# Side-chain replacements in a nanobody against a URI-domain protein

The starting design was a nanobody (VHH) modelled against a bacterial putative endonuclease containing a URI domain.

Target sequence: MWYVYILRSVDFPDQEYTGSTADLKQRFAAHNAGKSTHTAKFAPWDLLWYCAFPDKHKALEFETYLKSHSGRAFASKRLVQPKLDPGSPASRQIDSE

Starting nanobody: EVQLVESGGGVVQPGGSLRLSCAASGFTFSDYVMYWYRQAAGIERELIAAISFDGSTRYVDSVKGRFTISRDNSENTMYLQMNSLRAEDTGLYYCATRNVRKIFGSRLYWGQGTLVTVSS

Predicted complex (target, then binder):
């Protein structure tokens, strides 16, 4: 199985990351440990959504789509919950239980 | 239930050192990523250091070379060694943790904070 996923930073809710992996649990742990250069700056991360493909090429094609303008619009409408206002300190989940 | 208790805060002169501790209970310590955050007055708290269950570490640029995060899994305790302290390091220091085995519904757990004051 090959997984496509969307993350949102806990501390910076305007920061989202889309990726693909063969091992979602290991990859999620790596992002939250700051082991990935691209995502370490905005750790920790929440997993907002994922899907699985038997075919690797289909997963990579879908990742590419989700990173496009139309793919981001699709994801915002159909896959993930609306994010809080990006500039607001009160929108940070760190302060809520 | 997860519980985190910080200690080791205090008043220190610029250039001095402190060692913070975070005692953890209520979970398998080795399955969690541990974090240190700090919060200065009037500012949102910020992540400053992280340590993974395999011992690998990350730091923000403002503390690199001065602060060292470590963990002792046998004592369920995380530490932050703070050297070469500056006035801008003054604030509340929180430990936090997250279960990285739970990919949905996981949340950060927080301690109560320990105060660090750097002043002459």
């Amino acid at each position: 199985m090959w997984y496509v996923y969307i993350l949102r930073s806990v501390d910076f809710p305007d920061q989202e990351y889309t990726g693909s992996t063969a091992d979602l649990k290991q990859r999620f742990a790596a992002h939250n440990a700051g082991k990935s250069t691209h995502t370490a700056k905005f750790a920790p991360w929440d997993l907002l959504w994922y899907c699985a493909f038997p075919d690797k090429h289909k997963a990579l094609e879908f990742e590419t789509y989700l990173k496009s303008h139309s793919g981001r619009a699709f994801a915002s409408k159909r896959l993930v919950q609306p994010k809080l206002d990006p500039g607001s300190p009160a929108s940070r989940q760190i302060d809520s239980e | 239930e997860v519980q985190l208790v910080e200690s080791g805060g205090g008043v220190v002169q610029p250039g001095g050192s402190l060692r913070l501790s975070c005692a953890a209970s209520g979970f398998t310590f080795s399955d969690y990523v541990m974090y240190w955050y700090r919060q200065a007055a009037g500012i949102e708290r910020e992540l400053i250091a992280a340590i993974s269950f395999d011992g690998s570490t990350r730091y923000v640029d403002s503390v690199k070379g001065r602060f060292t995060i470590s963990r002792d899994n046998s004592e369920n305790t995380m530490y932050l060694q703070m050297n070469s302290l500056r006035a801008e390091d003054t604030g509340l220091y929180y430990c936090a943790t997250r279960n990285v085995r739970k990919i949905f519904g996981s949340r950060l757990y927080w301690g109560q904070g320990t105060l660090v004051t750097v002043s002459s």

The nanobody's CDR3 loop lay across a target helix and strand, reaching L24, F28, L47 and Y50. CDR1 and CDR2 gathered around target residues A29 to K35, while framework residue Y37 hydrogen-bonded to target D11. Numbering is sequential along each chain and follows no antibody scheme. Nothing here was measured: every structure and outcome is a prediction.

Each variant was built on the working design, meaning the best so far, and compared with it.

## S56K and S106H

Binder S56 grazed target K35, and binder S106 grazed target F28 and D46. For the S56K and S106H variant, predicted affinity fell. No reliable pose emerged, so contacts could not explain the loss, although a lysine beside target K35 might be repelled.

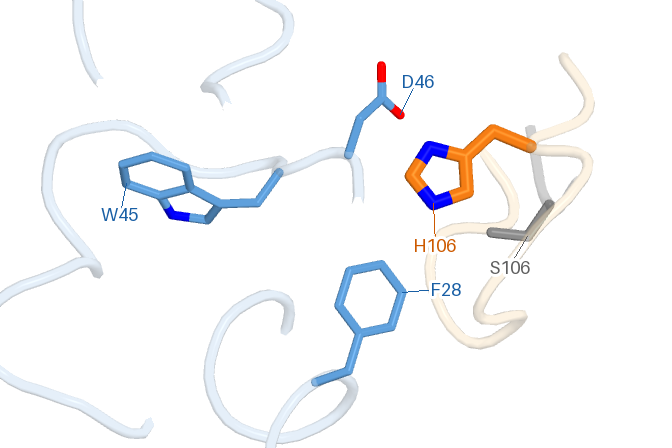
S106H is shown with target F28, W45 and D46, with the old side chain gray, the new one orange and target residues blue. These views use one predicted model apiece and draw its polar contacts as dashes; only those that persist from model to model count as bonds in the text.

## D54Q and R58T

In CDR2, D54 formed a salt bridge with target K35, and R58 hydrogen-bonded to the backbone of target G34. The D54Q and R58T variant was predicted to be affinity-lowering. Its placement was uncertain. Neutral glutamine cannot keep a salt bridge, but either replacement could have contributed.

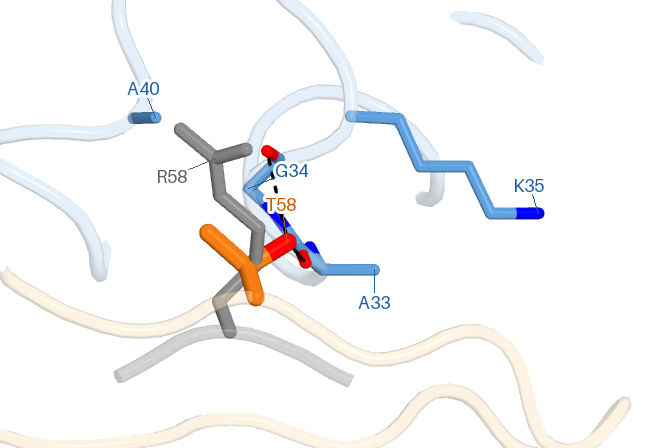
R58T is shown with target A33, G34, K35 and A40.

## S56G and R98G

Binder S56 lay at the edge of target K35, while binder R98 hydrogen-bonded to target N32 and the W45 backbone and paired with D46. With S56G and R98G, engagement was expected to be impaired. The model found no dependable pose, plausibly because glycine removed the arginine's polar contacts and loosened the loops.

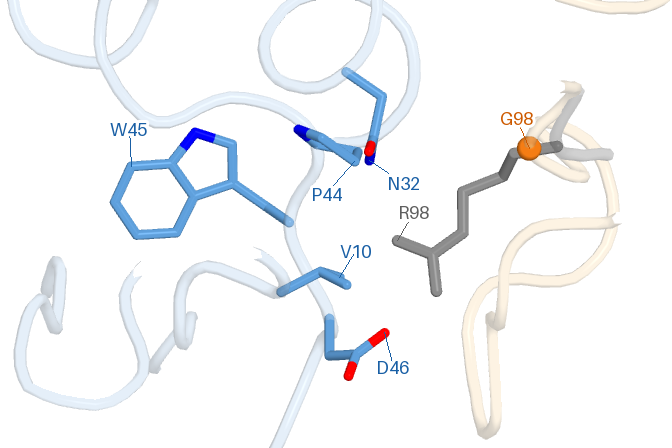
R98G is laid onto the earlier pose, beside target N32, W45 and D46.

## R98K and K102S

This variant changed binder R98, the partner of target D46, and binder K102, which brushed target F28. It was predicted to bind about as well as the working design and was not kept. K98 retained the salt bridge and backbone hydrogen bond, suggesting that lysine could fill this role. It rested against target N32 without a hydrogen bond, and binder R107 lost its salt bridge to target E97.

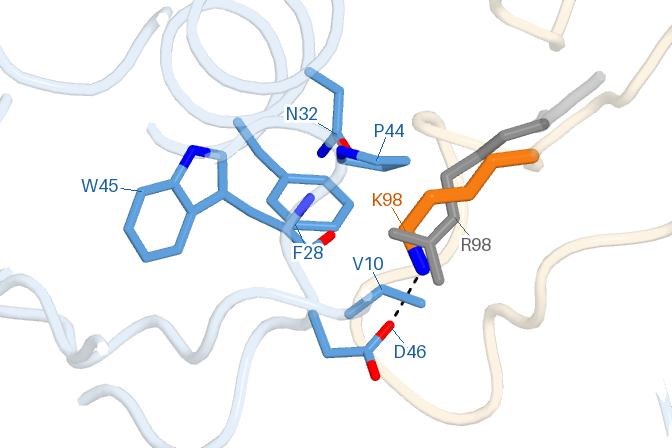
R98K is shown with target N32, P44, W45 and D46.

## S56I and I103R

Binder S56 made little contact, whereas I103 nestled against target L24, K25, F28 and L47. Together, S56I and I103R weakened the predicted interaction. No trustworthy pose remained, but placing a charged arginine in that largely nonpolar patch was probably costly.

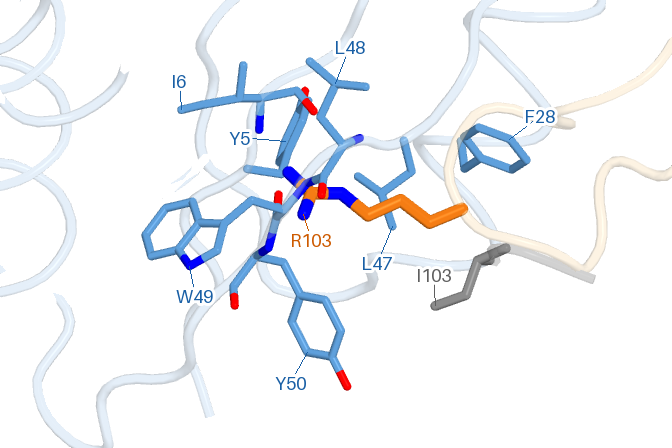
I103R is laid onto the earlier pose, near target F28, L47, W49 and Y50.

## I103P and F104M

Binder I103 occupied that same patch, and its neighbour F104 leaned on target L47 and Y50. With I103P and F104M, computed affinity fell. The pose was unresolved; proline may have distorted the loop, or methionine may have poorly replaced the aromatic ring.

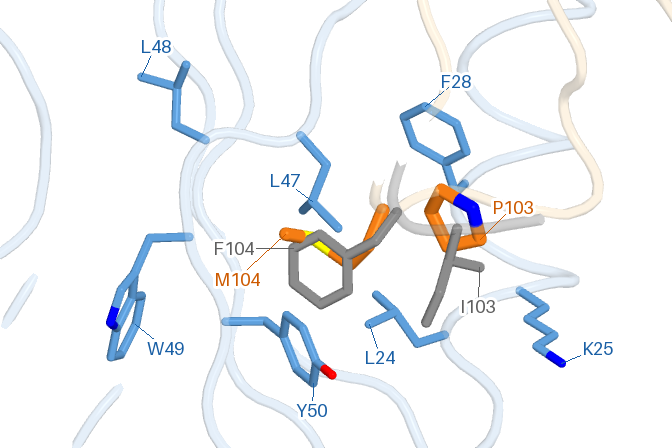
I103P and F104M are shown with target L24, F28, L47 and Y50.

## F104L and L108I

Binder F104 met target L47 and Y50, and binder L108 covered target V10 and P44. The F104L and L108I variant was modelled as roughly affinity-preserving and was not adopted. I108 kept both contacts, but L104 only skimmed target Y50, and binder R107 lost its salt bridge. New packing between binder V100 and target N32 may have compensated.

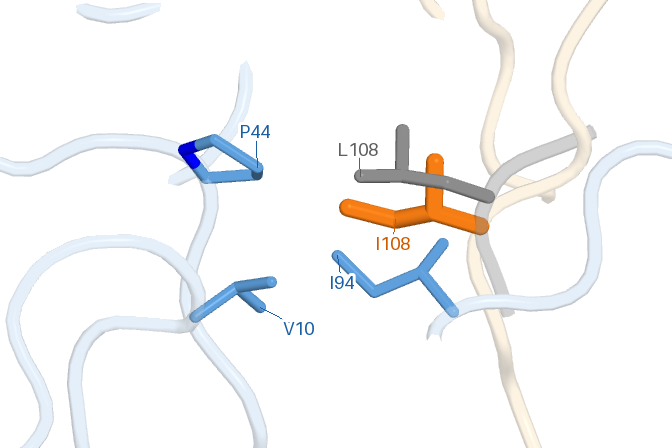
L108I is shown with target V10, P44 and I94.

## R58N and I103L

Binder R58 hydrogen-bonded to the target G34 backbone, and binder I103 sat among target L24, K25, F28 and L47. With R58N and I103L, predicted engagement was greatly enhanced, and both entered the working design.

N58 stayed against target G34 without the hydrogen bond, and L103 kept the same neighbours. Binder framework L47 now met target A43, and binder V100 met target N32, while the R107 salt bridge disappeared. Leucine branches farther from the backbone than isoleucine and may have fitted the patch better, but neither replacement was tested alone.

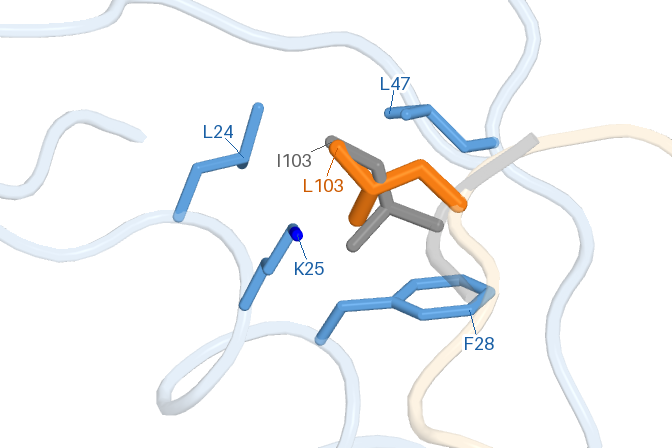
I103L is shown with target L24, K25, F28 and L47.

## D54K

Binder D54 paired with target K35, and D54K reversed its charge. Against the working design, the variant was predicted to bind far worse. It could not be placed with confidence. Turning attraction to target K35 into repulsion was the likely cause.

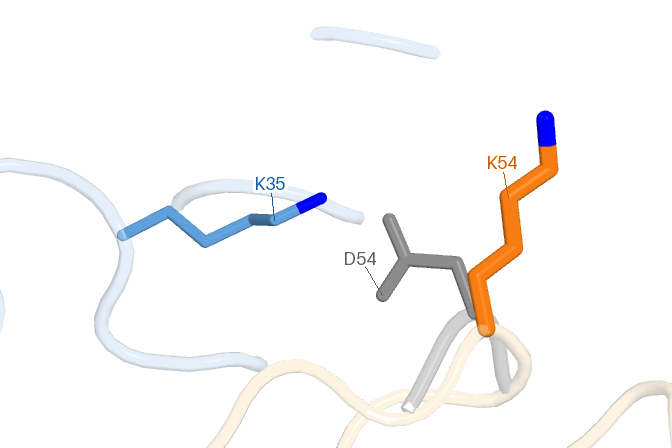
D54K is laid onto the earlier pose, beside target K35.

## R98K

Binder R98, still bonded to target N32, W45 and D46, was now replaced alone. R98K strengthened the predicted interaction and was carried forward. Lysine kept the bonds to target D46 and the W45 backbone and packed against N32, while binder F104 gained contact with target W49.

The smaller cation may have let CDR3 settle more closely. Its earlier level result came alongside K102S and before R58N and I103L, so the benefit apparently depended on context.

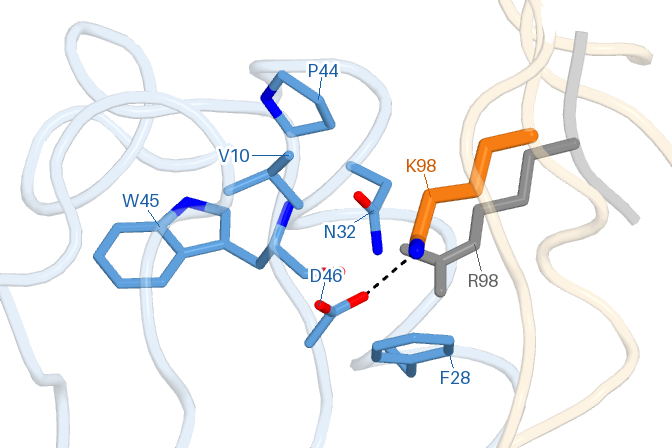
R98K is shown with target F28, N32, W45 and D46.

## S52G and F53L

Binder S52 lightly touched target A33 and K35, and binder F53 by now only brushed target A29. For the S52G and F53L variant, predicted affinity rose, and both replacements were kept.

G52 hardly reached target A33, and L53 had no lasting contact. Elsewhere, binder Y35 gained a hydrogen bond to target N32, and binder S56 settled against target K35. Binder V33 lost its packing with target A33, and binder K98 its bond to the target W45 backbone. Smaller side chains may have allowed CDR2 to reseat, though their separate effects were unknown.

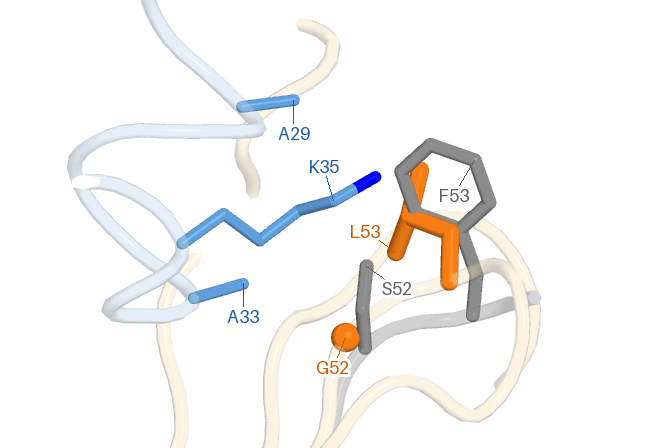
S52G and F53L are shown with target A29, A33 and K35.

## N58S and S106Y

Binder N58 rested on target G34, and binder S106 just reached target D46. The N58S and S106Y variant was computed to be affinity-lowering. Yet S58 hydrogen-bonded to the target A33 backbone, and Y106 packed against target D46 and bonded to the target L47 backbone. These gains did not explain the result. In general, a new hydrogen bond must repay the cost of taking its partners out of water.

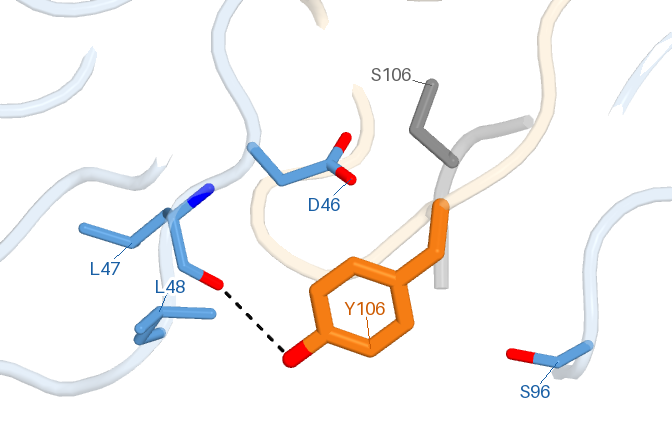
S106Y is shown with target D46, L47, L48 and S96, with the old binder laid onto the new pose.

## F104I and G105Q

Binder F104 spanned target L47, W49 and Y50, while binder G105 had no stable contact. With F104I and G105Q, engagement was predicted to be impaired. I104 held only target L47, and Q105 found no partner. Reduced aromatic packing or the loss of glycine's flexibility may have outweighed the backbone hydrogen bond that binder K98 regained.

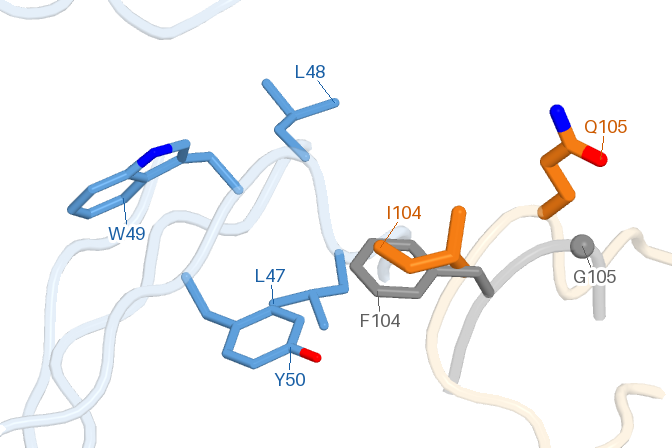
F104I and G105Q are shown with target L47, L48, W49 and Y50.

## R101L

Binder R101 had no persistent contact with the target. R101L was predicted to bind about as well as the working design, which stayed unchanged. Leucine only grazed target K25, suggesting that this position contributed little.

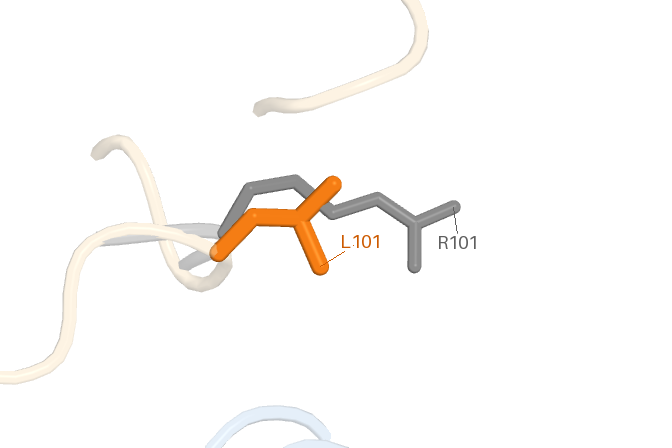
R101L is shown, with no target residue close enough to be drawn.

## G52M and S56Q

Binder G52 was just within reach of target A33, and binder S56 lay against target K35. G52M and S56Q greatly weakened the predicted interaction. M52 pressed against target A33 and Q56 stayed on target K35, but binder Y35 lost a hydrogen bond to target N32. The added bulk may have propped the surfaces apart.

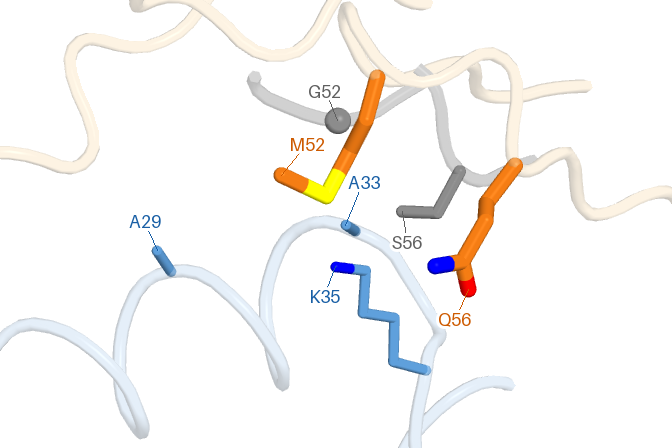
G52M and S56Q are shown with target A29, A33 and K35.

## G52V and D54E

Binder G52 skirted target A33, and binder D54 paired with target K35. For the G52V and D54E variant, predicted affinity fell sharply. E54 preserved the salt bridge and V52 packed against target A33, but binder Y35 again lost its hydrogen bond to target N32, and binder S56 left target K35. The repeated loss suggested crowding at position 52, although the longer glutamate could also have mattered.

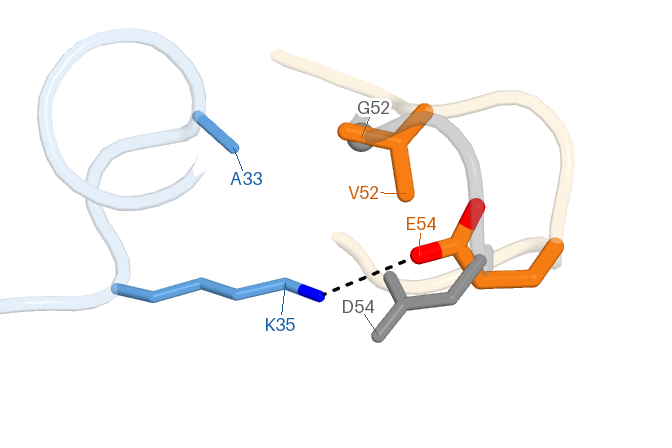
G52V and D54E are shown with target A33 and K35.

## The design with S52G, F53L, R58N, R98K and I103L

The best design carried these five replacements. It was predicted to bind far better than the start, with a confidently modelled interface.

Final nanobody: EVQLVESGGGVVQPGGSLRLSCAASGFTFSDYVMYWYRQAAGIERELIAAIGLDGSTNYVDSVKGRFTISRDNSENTMYLQMNSLRAEDTGLYYCATKNVRKLFGSRLYWGQGTLVTVSS

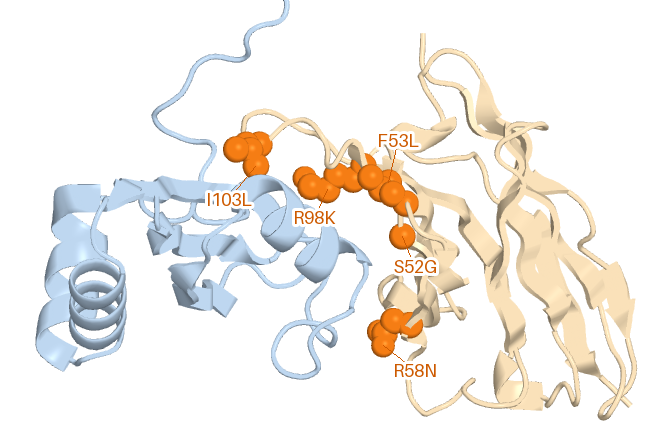
The final complex is shown with the target pale blue, the binder pale orange and the side chains that differ from the start as orange spheres.

## What this target wants from a binder

In CDR3, the predictions favored leucine at 103 against target L24, K25, F28 and L47, and phenylalanine at 104 across target L47, W49 and Y50, although leucine at 104 was tolerated in one pairing. They also favored complementary charges: aspartate at binder 54 for target K35, and a cation at binder 98, preferably lysine in this background, for target D46.

Around target N32 to K35, the preferred binder had compact G52, S56 and N58, with Y35 hydrogen-bonding to target N32. Binder Y37, V100 and L108 supplied further contacts, to target D11, A29 and P44 respectively.

The clearest thing to avoid was a positive charge at binder 54. With less certainty, because the replacements came in pairs, the predictions also disfavored bulk at 52, glycine at 98, and arginine or proline at 103. Added contacts alone did not ensure better predicted binding.